# Shaping a nanobody against PYR1

Our target is PYR1, an abscisic acid receptor from Arabidopsis thaliana: MPSELTPEERSELKNSIAEFHTYQLDPGSCSSLHAQRIHAPPELVWSIVRRFDKPQTYKHFIKSCSVEQNFEMRVGCTRDVIVISGLPANTSTERLDILDDERRVTGFSIIGGEHRLTNYKSVTTVHRFEKENRIWTVVLESYVVDMPEGNSEDDTRMFADTVVKLNLQKLATVAEAMARNSGDGSGSQVT

Our starting nanobody is: EVQLVESGGGLVQPGGSLTLSCAASGFISSDDLMAWYRQAPGKKRELVAAIIGASFTGYMDSVKGRFTISRDNAKNSVYLQMNSLRAEDTAVYYCARLAPAPQMFISWGQGTLVTVSS

Co-folded model of the target and the binder:
């Protein structure tokens, strides 16, 4: 259970965690769950997260993302991601596993590419909160992955956790900026 | 073989400030992800702040607005400016370099202790 959530948020999310973010772990695999509070409407946040073809809008390390010509965003489609690094260019081929706009659930698997993540699967859910006329969002993201040979469970988990946390923080930054621009109404913009 | 050496930890009163420094030896790219983590007694090591290149910084929620990560590529160094310190900020602070694919490993410093106590 992510420690950054309030007791009330944890209570509200318990069933969603059980349904979407609970894994039966095989020996040699690990999983983790992260949460990010975002001061923006859940509809706005979902509009960003649901774009399987545009992960670079809120994820780090992505130089580019390409999809096939005449792309249709539906379960089973793939994306090819080229990673930013100080090392030779690396790729990741990823498959959309879940896209549920009504429940705001999406998930993907890494199925190929040049990296050390084996059998990586991820689920992201977007949740509405409202209190005293204030609306905010909590995003949950979980993953399961095999531990590479030569890496400790702690190293694998810390690396994946850090990347997921940073991507969620960028999502929050992007979504909150979009919410301010939409809610401002003045026409003021910073380019 | 990158070695990271932290400095600047110490004892400080609540509301005080400290600057932590991390000097890297060996080659690091200006685009490498550099980060500060911390570990309080009895707790897991957790991300505090990270910087990617010159354009993006990330912070855990409890330190947003109080802590600032920065880097000086000419000095091969990373800094954490900590303001408005609280007792719950007491921890050993670690500098880290996260290598992206294909290596995907973390290089750690040995840590520097920050104690916030009245």
């Amino acid at each position: 259970m992510p420690s950054e959530l309030t007791p009330e948020e944890r209570s509200e999310l318990k069933n969603s965690i059980a349904e979407f973010h609970t894994y039966q772990l095989d020996p040699g695999s690990c999983s983790s769950l992260h949460a990010q509070r975002i001061h923006a409407p859940p509809e706005l946040v979902w509009s960003i997260v649901r774009r399987f073809d545009k992960p670079q809008t809120y994820k780090h390390f992505i130089k580019s993302c390409s999809v096939e010509q005449n792309f249709e965003m539906r379960v089973g489609c793939t994306r090819d991601v080229i990673v930013i690094s100080g090392l030779p260019a690396n790729t990741s081929t990823e498959r959309l596993d879940i896209l549920d706009d009504e429940r705001r659930v999406t998930g993907f698997s890494i199925i190929g590419g040049e990296h050390r993540l084996t059998n990586y699967k991820s689920v992201t859910t977007v949740h509405r909160f409202e209190k005293e006329n204030r609306i905010w969002t909590v995003v949950l993201e979980s993953y399961v992955v095999d531990m590479p040979e030569g890496n400790s469970e702690d190293d694998t988990r810390m690396f994946a956790d850090t990347v997921v946390k940073l991507n969620l923080q960028k999502l929050a930054t992007v979504a909150e900026a979009m919410a301010r621009n939409s809610g401002d109404g003045s026409g003021s913009q910073v380019t | 073989e990158v070695q990271l050496v932290e400095s600047g930890g110490g004892l400080v009163q609540p509301g005080g400030s400290l600057t932590l420094s991390c000097a890297a030896s060996g080659f690091i790219s200006s685009d490498d992800l550099m980060a500060w983590y911390r570990q309080a007694p009895g707790k897991k090591r957790e991300l505090v702040a990270a910087i990617i290149g010159a354009s993006f910084t990330g912070y855990m929620d409890s330190v947003k607005g109080r802590f600032t990560i920065s880097r000086d590529n000419a000095k091969n160094s990373v800094y954490l400016q900590m303001n408005s310190l609280r007792a719950e900020d007491t921890a050993v602070y670690y500098c880290a370099r996260l290598a992206p694919a294909p290596q995907m490993f973390i290089s750690w410093g040995q840590g520097t202790l920050v104690t916030v106590s009245s």

The site combines a PYR1 helix, which presents Met158, Phe159 and Leu166, with loops around Phe61, Ser85 and Arg116. The nanobody meets it with all three CDR loops and part of its framework. Numbering runs sequentially along each chain, without an antibody scheme.

Every structure here is computed, and every gain, loss or tie is an estimate rather than a measurement. We build each variant from the current lead, the best design so far, and compare the two.

## CDR3 and the hydrophobic center

We begin with Ile52→Val and Pro102→Leu, and the variant is predicted to bind better. In CDR3, proline only grazes the target, while leucine rests against PYR1's Val83 and His115 and makes a backbone hydrogen bond with its Arg116. Leucine has the backbone NH that proline lacks, which may help. In CDR2, valine keeps target His60 and adds Phe61, so either edit could contribute. We carry both forward.

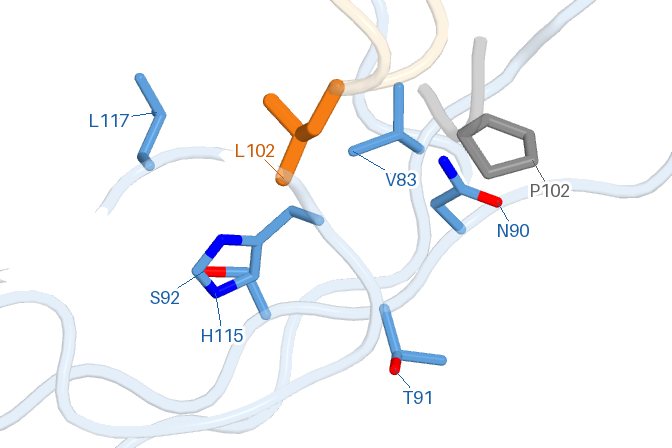
Pro102→Leu near target Val83 and His115, with the old binder laid onto the new pose, the old side chain gray, the new orange and target residues blue. Here and below, any dashes link polar atoms that lie close in one sampled model; the discussion ignores those that don't recur across predictions.

Next come Leu33→Trp, Tyr59→Glu and Ala99→Val, which together rank lower. Tryptophan in CDR1 adds target Phe159 and Val163 to leucine's contacts, position 59 keeps its backbone bond, and position 99 stays marginal. But binder Tyr37 loses target Met158, so the bulky ring may gain its contacts at a cost elsewhere.

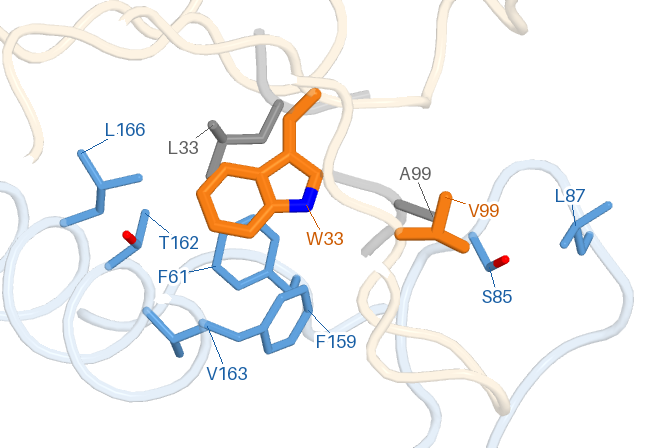
Leu33→Trp and Ala99→Val among target Phe61, Phe159 and Leu166.

## The CDR2 edge and the CDR3 flank

Phe56→Tyr with Met104→Phe is predicted to diminish binding. Position 56, in CDR2, keeps target His60 but loses Gln169 and Lys170. Methionine lies against PYR1's Leu117, Thr156 and Phe159, whereas phenylalanine reaches only its Gly150. The pose also shifts, making the cause hard to place.

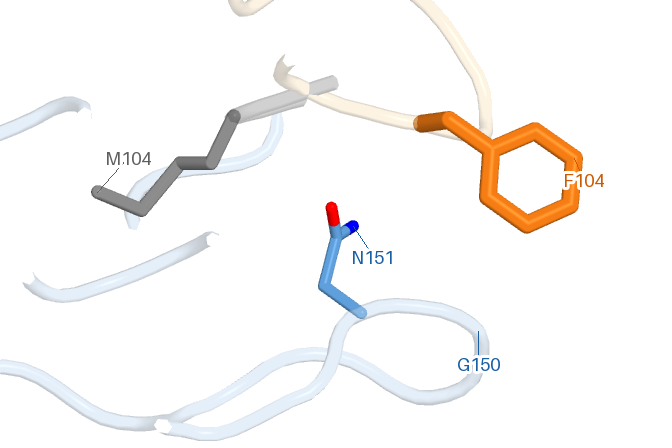
Met104→Phe beside target Gly150 and Asn151, with the old binder laid onto the new pose.

Now take Phe56→Leu, Ala99→Trp and Phe105→Glu. This variant ranks lower. Glutamate forms a salt bridge with target Arg116, but leucine retains only target His60, and tryptophan hardly engages. Binder Tyr37 and Arg45 also leave target Met158, so lost packing may outweigh the new charge pair.

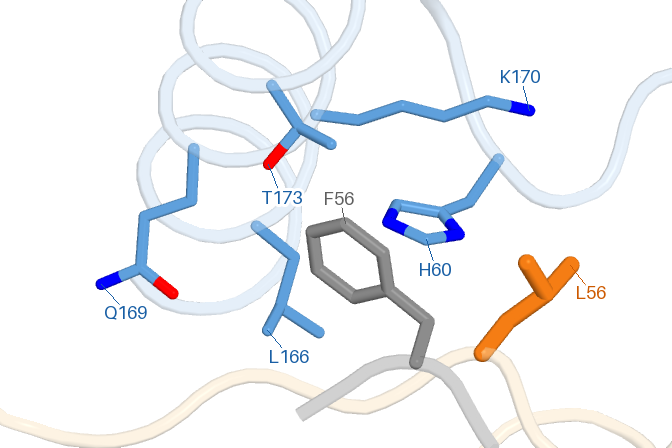
Phe56→Leu near target His60, Gln169 and Lys170.

With Phe56→Asn, Ala101→Val and Phe105→Tyr, predicted binding is about unchanged. Position 56 again keeps only target His60, while two lightly engaged positions find partners: valine meets PYR1's Phe61 and tyrosine its Arg116. Gains and losses plausibly cancel, and the current lead stays.

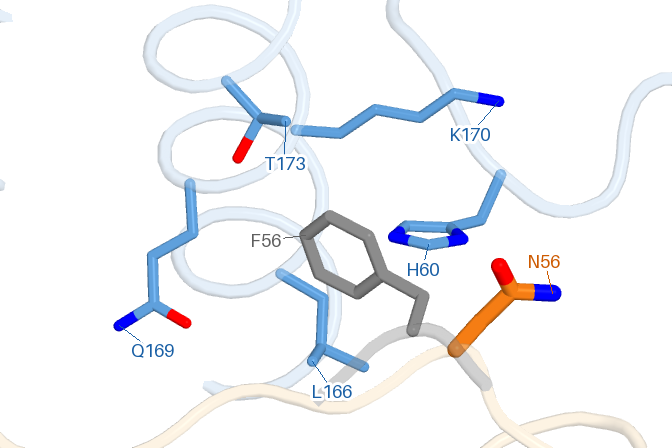
Phe56→Asn with target His60, Leu166 and Lys170.

## Between the Ser85 loop and the helix

Asp31→Ile, Gly58→Leu and Ile106→Leu rank slightly higher. Glycine offers no side chain, whereas leucine in CDR2 covers target Lys165 and Leu166, plausibly adding nonpolar packing. As the pose shifts, position 31 in CDR1 moves from target Ile84 to Gly86, and position 106 in CDR3 trades target Asp155 and Phe159 for Leu87. We cannot divide the credit, and all three join the current lead.

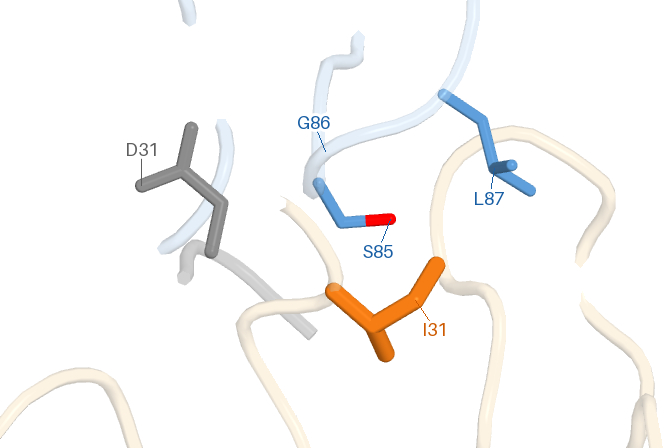
Asp31→Ile beside target Ser85, Gly86 and Leu87, with the old binder laid onto the new pose.

The variant with Asp32→Ser and Gln103→Val is predicted to bind worse. Position 32 gives up only faint contacts. Glutamine lies along PYR1's His115, Leu117 and Phe159, while valine offers just a backbone bond to its Arg116. Binder Ala101 also loses its bond to target Ser85, suggesting that CDR3 sits less snugly.

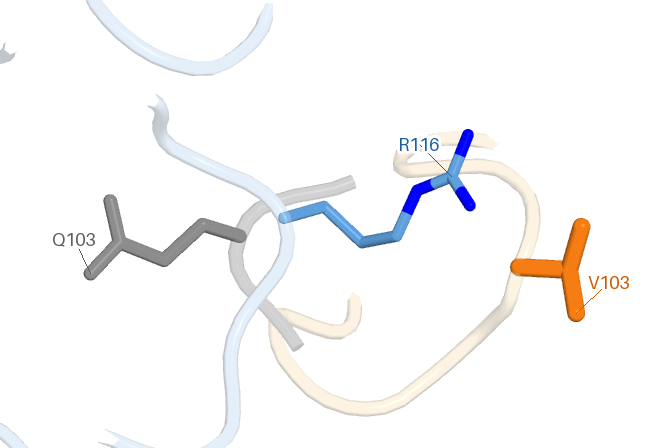
Gln103→Val beside target Arg116, with the old binder laid onto the new pose.

What about Ser30→Leu, Gln103→Leu and Met104→Tyr? They rank far lower. Position 30 still has no lasting contact, position 104 stays on target Arg116, and Leu103 finds nonpolar partners, including target Val145 and Phe159. Binder Leu98 loses target Thr162, among other changes, but the contacts do not explain so large a drop.

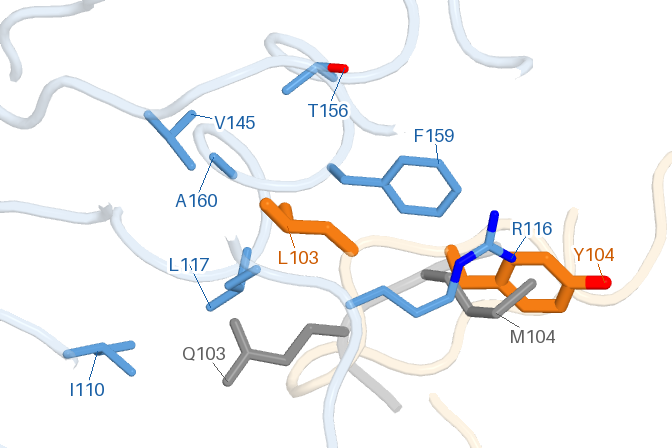
Gln103→Leu and Met104→Tyr among target Arg116, Leu117, Val145 and Phe159.

Phe56→His and Phe105→Asn are predicted to diminish binding. Histidine holds target His60 but lets go of Leu166, Gln169 and Lys170. Asparagine exchanges packing against target Asp155, Met158 and Phe159 for a hydrogen bond to Arg116, and the pose moves. Both polar replacements seem to leave the helix less well covered.

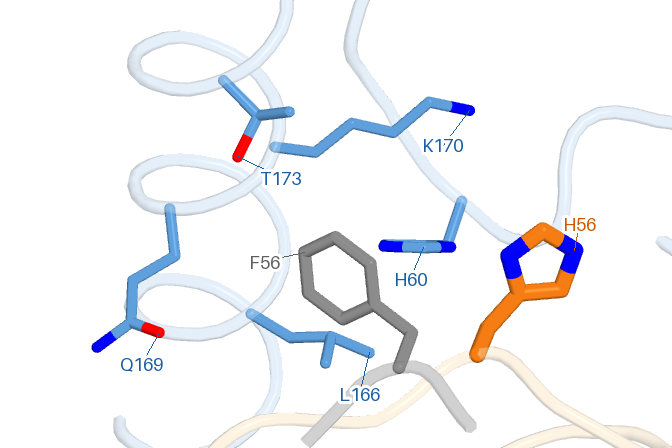
Phe56→His near target His60, Leu166 and Gln169.

Combining Ile31→Tyr, Leu58→Val and Leu106→Ile gives a variant that ranks lower. Tyrosine moves from target Gly86 to Ile84, valine stays on the helix, and isoleucine returns to target Asp155 and Phe159. The cost may be indirect: binder Leu33 loses target Phe61, and binder Ala50 and Val52 lose target Leu166.

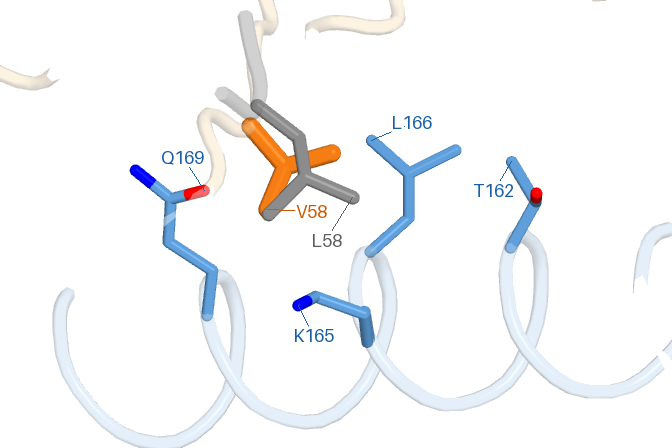
Leu58→Val against target Lys165, Leu166 and Gln169.

## Around Phe61 and Phe159

Ile31→Tyr, Leu33→Ile and Ala101→Val are predicted to boost binding. Tyrosine trades target Gly86 for Ile84 and Ser85, and isoleucine preserves the contacts with target Phe61 and Leu166. Where alanine leans on PYR1's Val83, valine nestles among its Phe61, Phe159 and Val163, keeping a backbone bond to its Ser85. Next door, binder Leu102 gains target Val83, Asn90 and Thr91.

A branched nonpolar side chain plausibly suits that cluster. Yet we have seen both Tyr31 and Val101 in variants that bring no gain, so context seems to matter. All three edits enter the current lead.

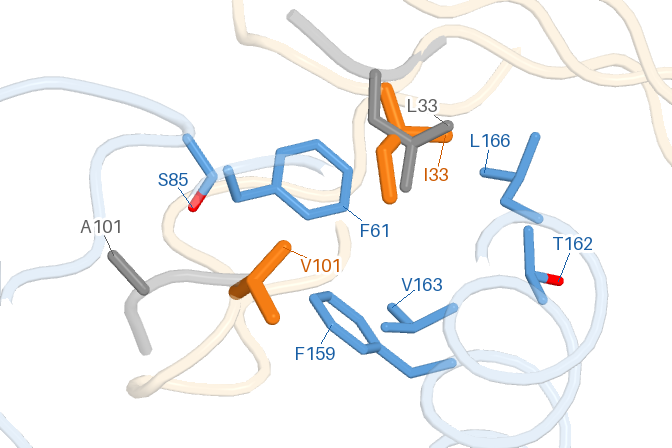
Ala101→Val and Leu33→Ile among target Phe61, Phe159, Val163 and Leu166, with the old binder laid onto the new pose.

## Along the helix and its neighboring loops

With Asp32→Gly, Leu58→Tyr and Gln103→Glu, the nanobody is predicted to bind far worse. Position 32 remains peripheral, tyrosine adds target Gln169, and glutamate leaves target Asn90 and forms a salt bridge with Arg116. However, the pose shifts, and binder Phe56 loses target Leu166 and Gln169. That rearrangement may cost more than the new contacts return.

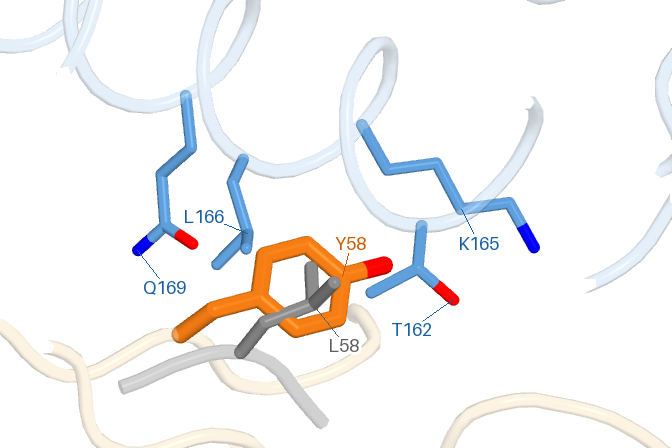
Leu58→Tyr against target Lys165, Leu166 and Gln169.

Phe56→Asn, Leu58→Ala and Met104→Phe rank lower. In the current lead, Met104 sits among PYR1's Leu117, Pro148, Thr156, Phe159 and Ala160, and phenylalanine keeps those partners. Alanine still touches the helix, but asparagine retains only target His60, and binder Thr57 loses its backbone bond to target Gln169. A looser CDR2 is one plausible reading.

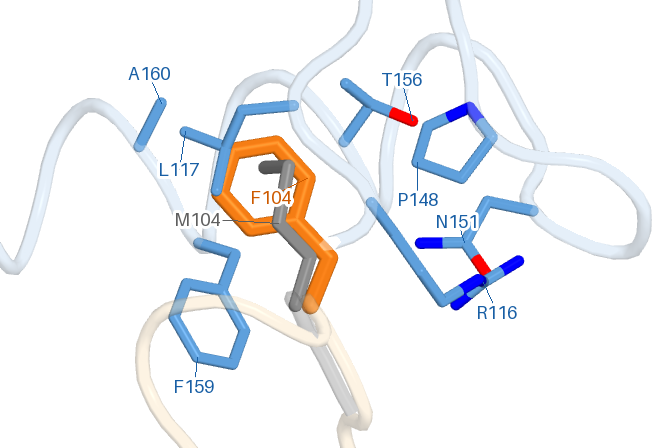
Met104→Phe among target Leu117, Pro148, Thr156 and Phe159.

Consider Tyr31→Phe, Leu58→Ala and Ala99→Thr, which are predicted to diminish binding. Phenylalanine keeps target Ile84 but loses Ser85, and threonine only brushes the surface. Alanine remains against the helix, yet binder Phe56 loses target Leu166, and binder Thr57 and Val101 lose their backbone bonds to PYR1.

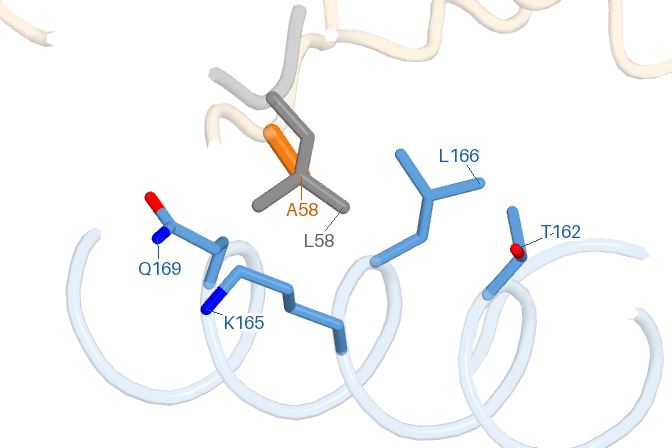
Leu58→Ala beside target Lys165, Leu166 and Gln169.

Tyr31→Phe and Leu58→Ala by themselves rank lower too, so the decline does not require the edit at 99. Here phenylalanine keeps both of tyrosine's partners, while alanine loses target Lys165 and scarcely reaches Leu166. Binder Val52 and Phe56 also leave that leucine. This points toward position 58, although neither edit is tested alone.

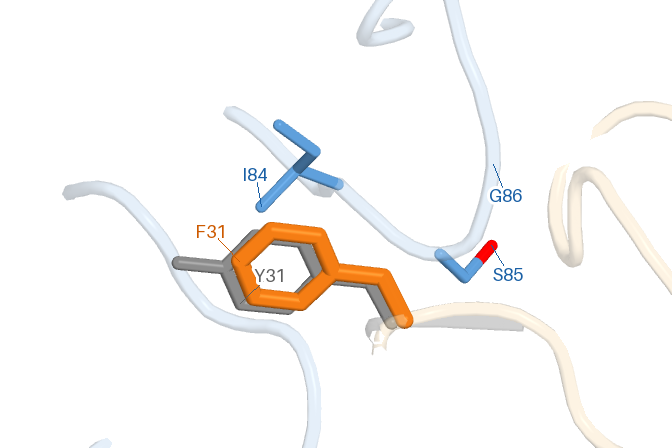
Tyr31→Phe beside target Ile84, Ser85 and Gly86.

## The whole interface

Our best design carries Asp31→Tyr, Leu33→Ile, Ile52→Val, Gly58→Leu, Ala101→Val, Pro102→Leu and Ile106→Leu. It ranks far higher than the start, and its interface is predicted with confidence.

Its sequence is: EVQLVESGGGLVQPGGSLTLSCAASGFISSYDIMAWYRQAPGKKRELVAAIVGASFTLYMDSVKGRFTISRDNAKNSVYLQMNSLRAEDTAVYYCARLAPVLQMFLSWGQGTLVTVSS

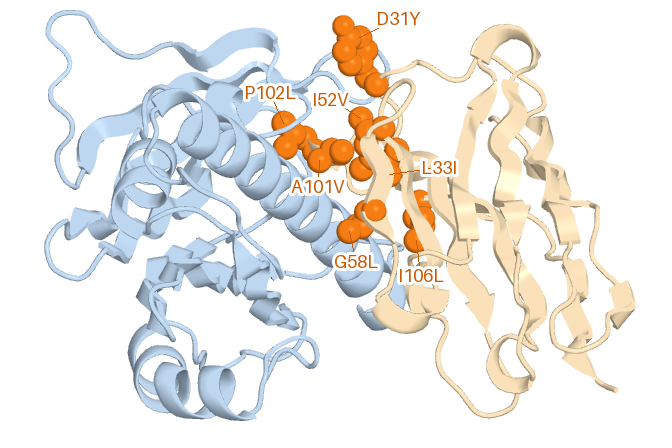
The final complex, with PYR1 pale blue, the nanobody pale orange and side chains that differ from the start as orange spheres.

So what does PYR1 want? The predictions favor well-fitted nonpolar side chains, though our evidence always comes from grouped edits. In CDR3, they favor compact Val101 against target Phe61 and Phe159, Leu102 against target Val83 and His115, and flexible Met104 near target Leu117. These residues and binder Gln103 also anchor the loop through backbone hydrogen bonds.

Around target Leu166, they favor the binder's aliphatic Ile33, Val52 and Leu58 alongside aromatic Phe56. Binder Tyr31 lays a ring on the target's Ser85 loop, while framework Tyr37, Arg45 and Trp108 cover target Met158.

The predictions discourage shrinking or enlarging binder Leu58, putting tryptophan at 33, and replacing Phe56, Gln103 or Met104, since no variant that does so ranks higher. Nor do they reward a salt bridge to target Arg116 when packing along the helix is lost with it.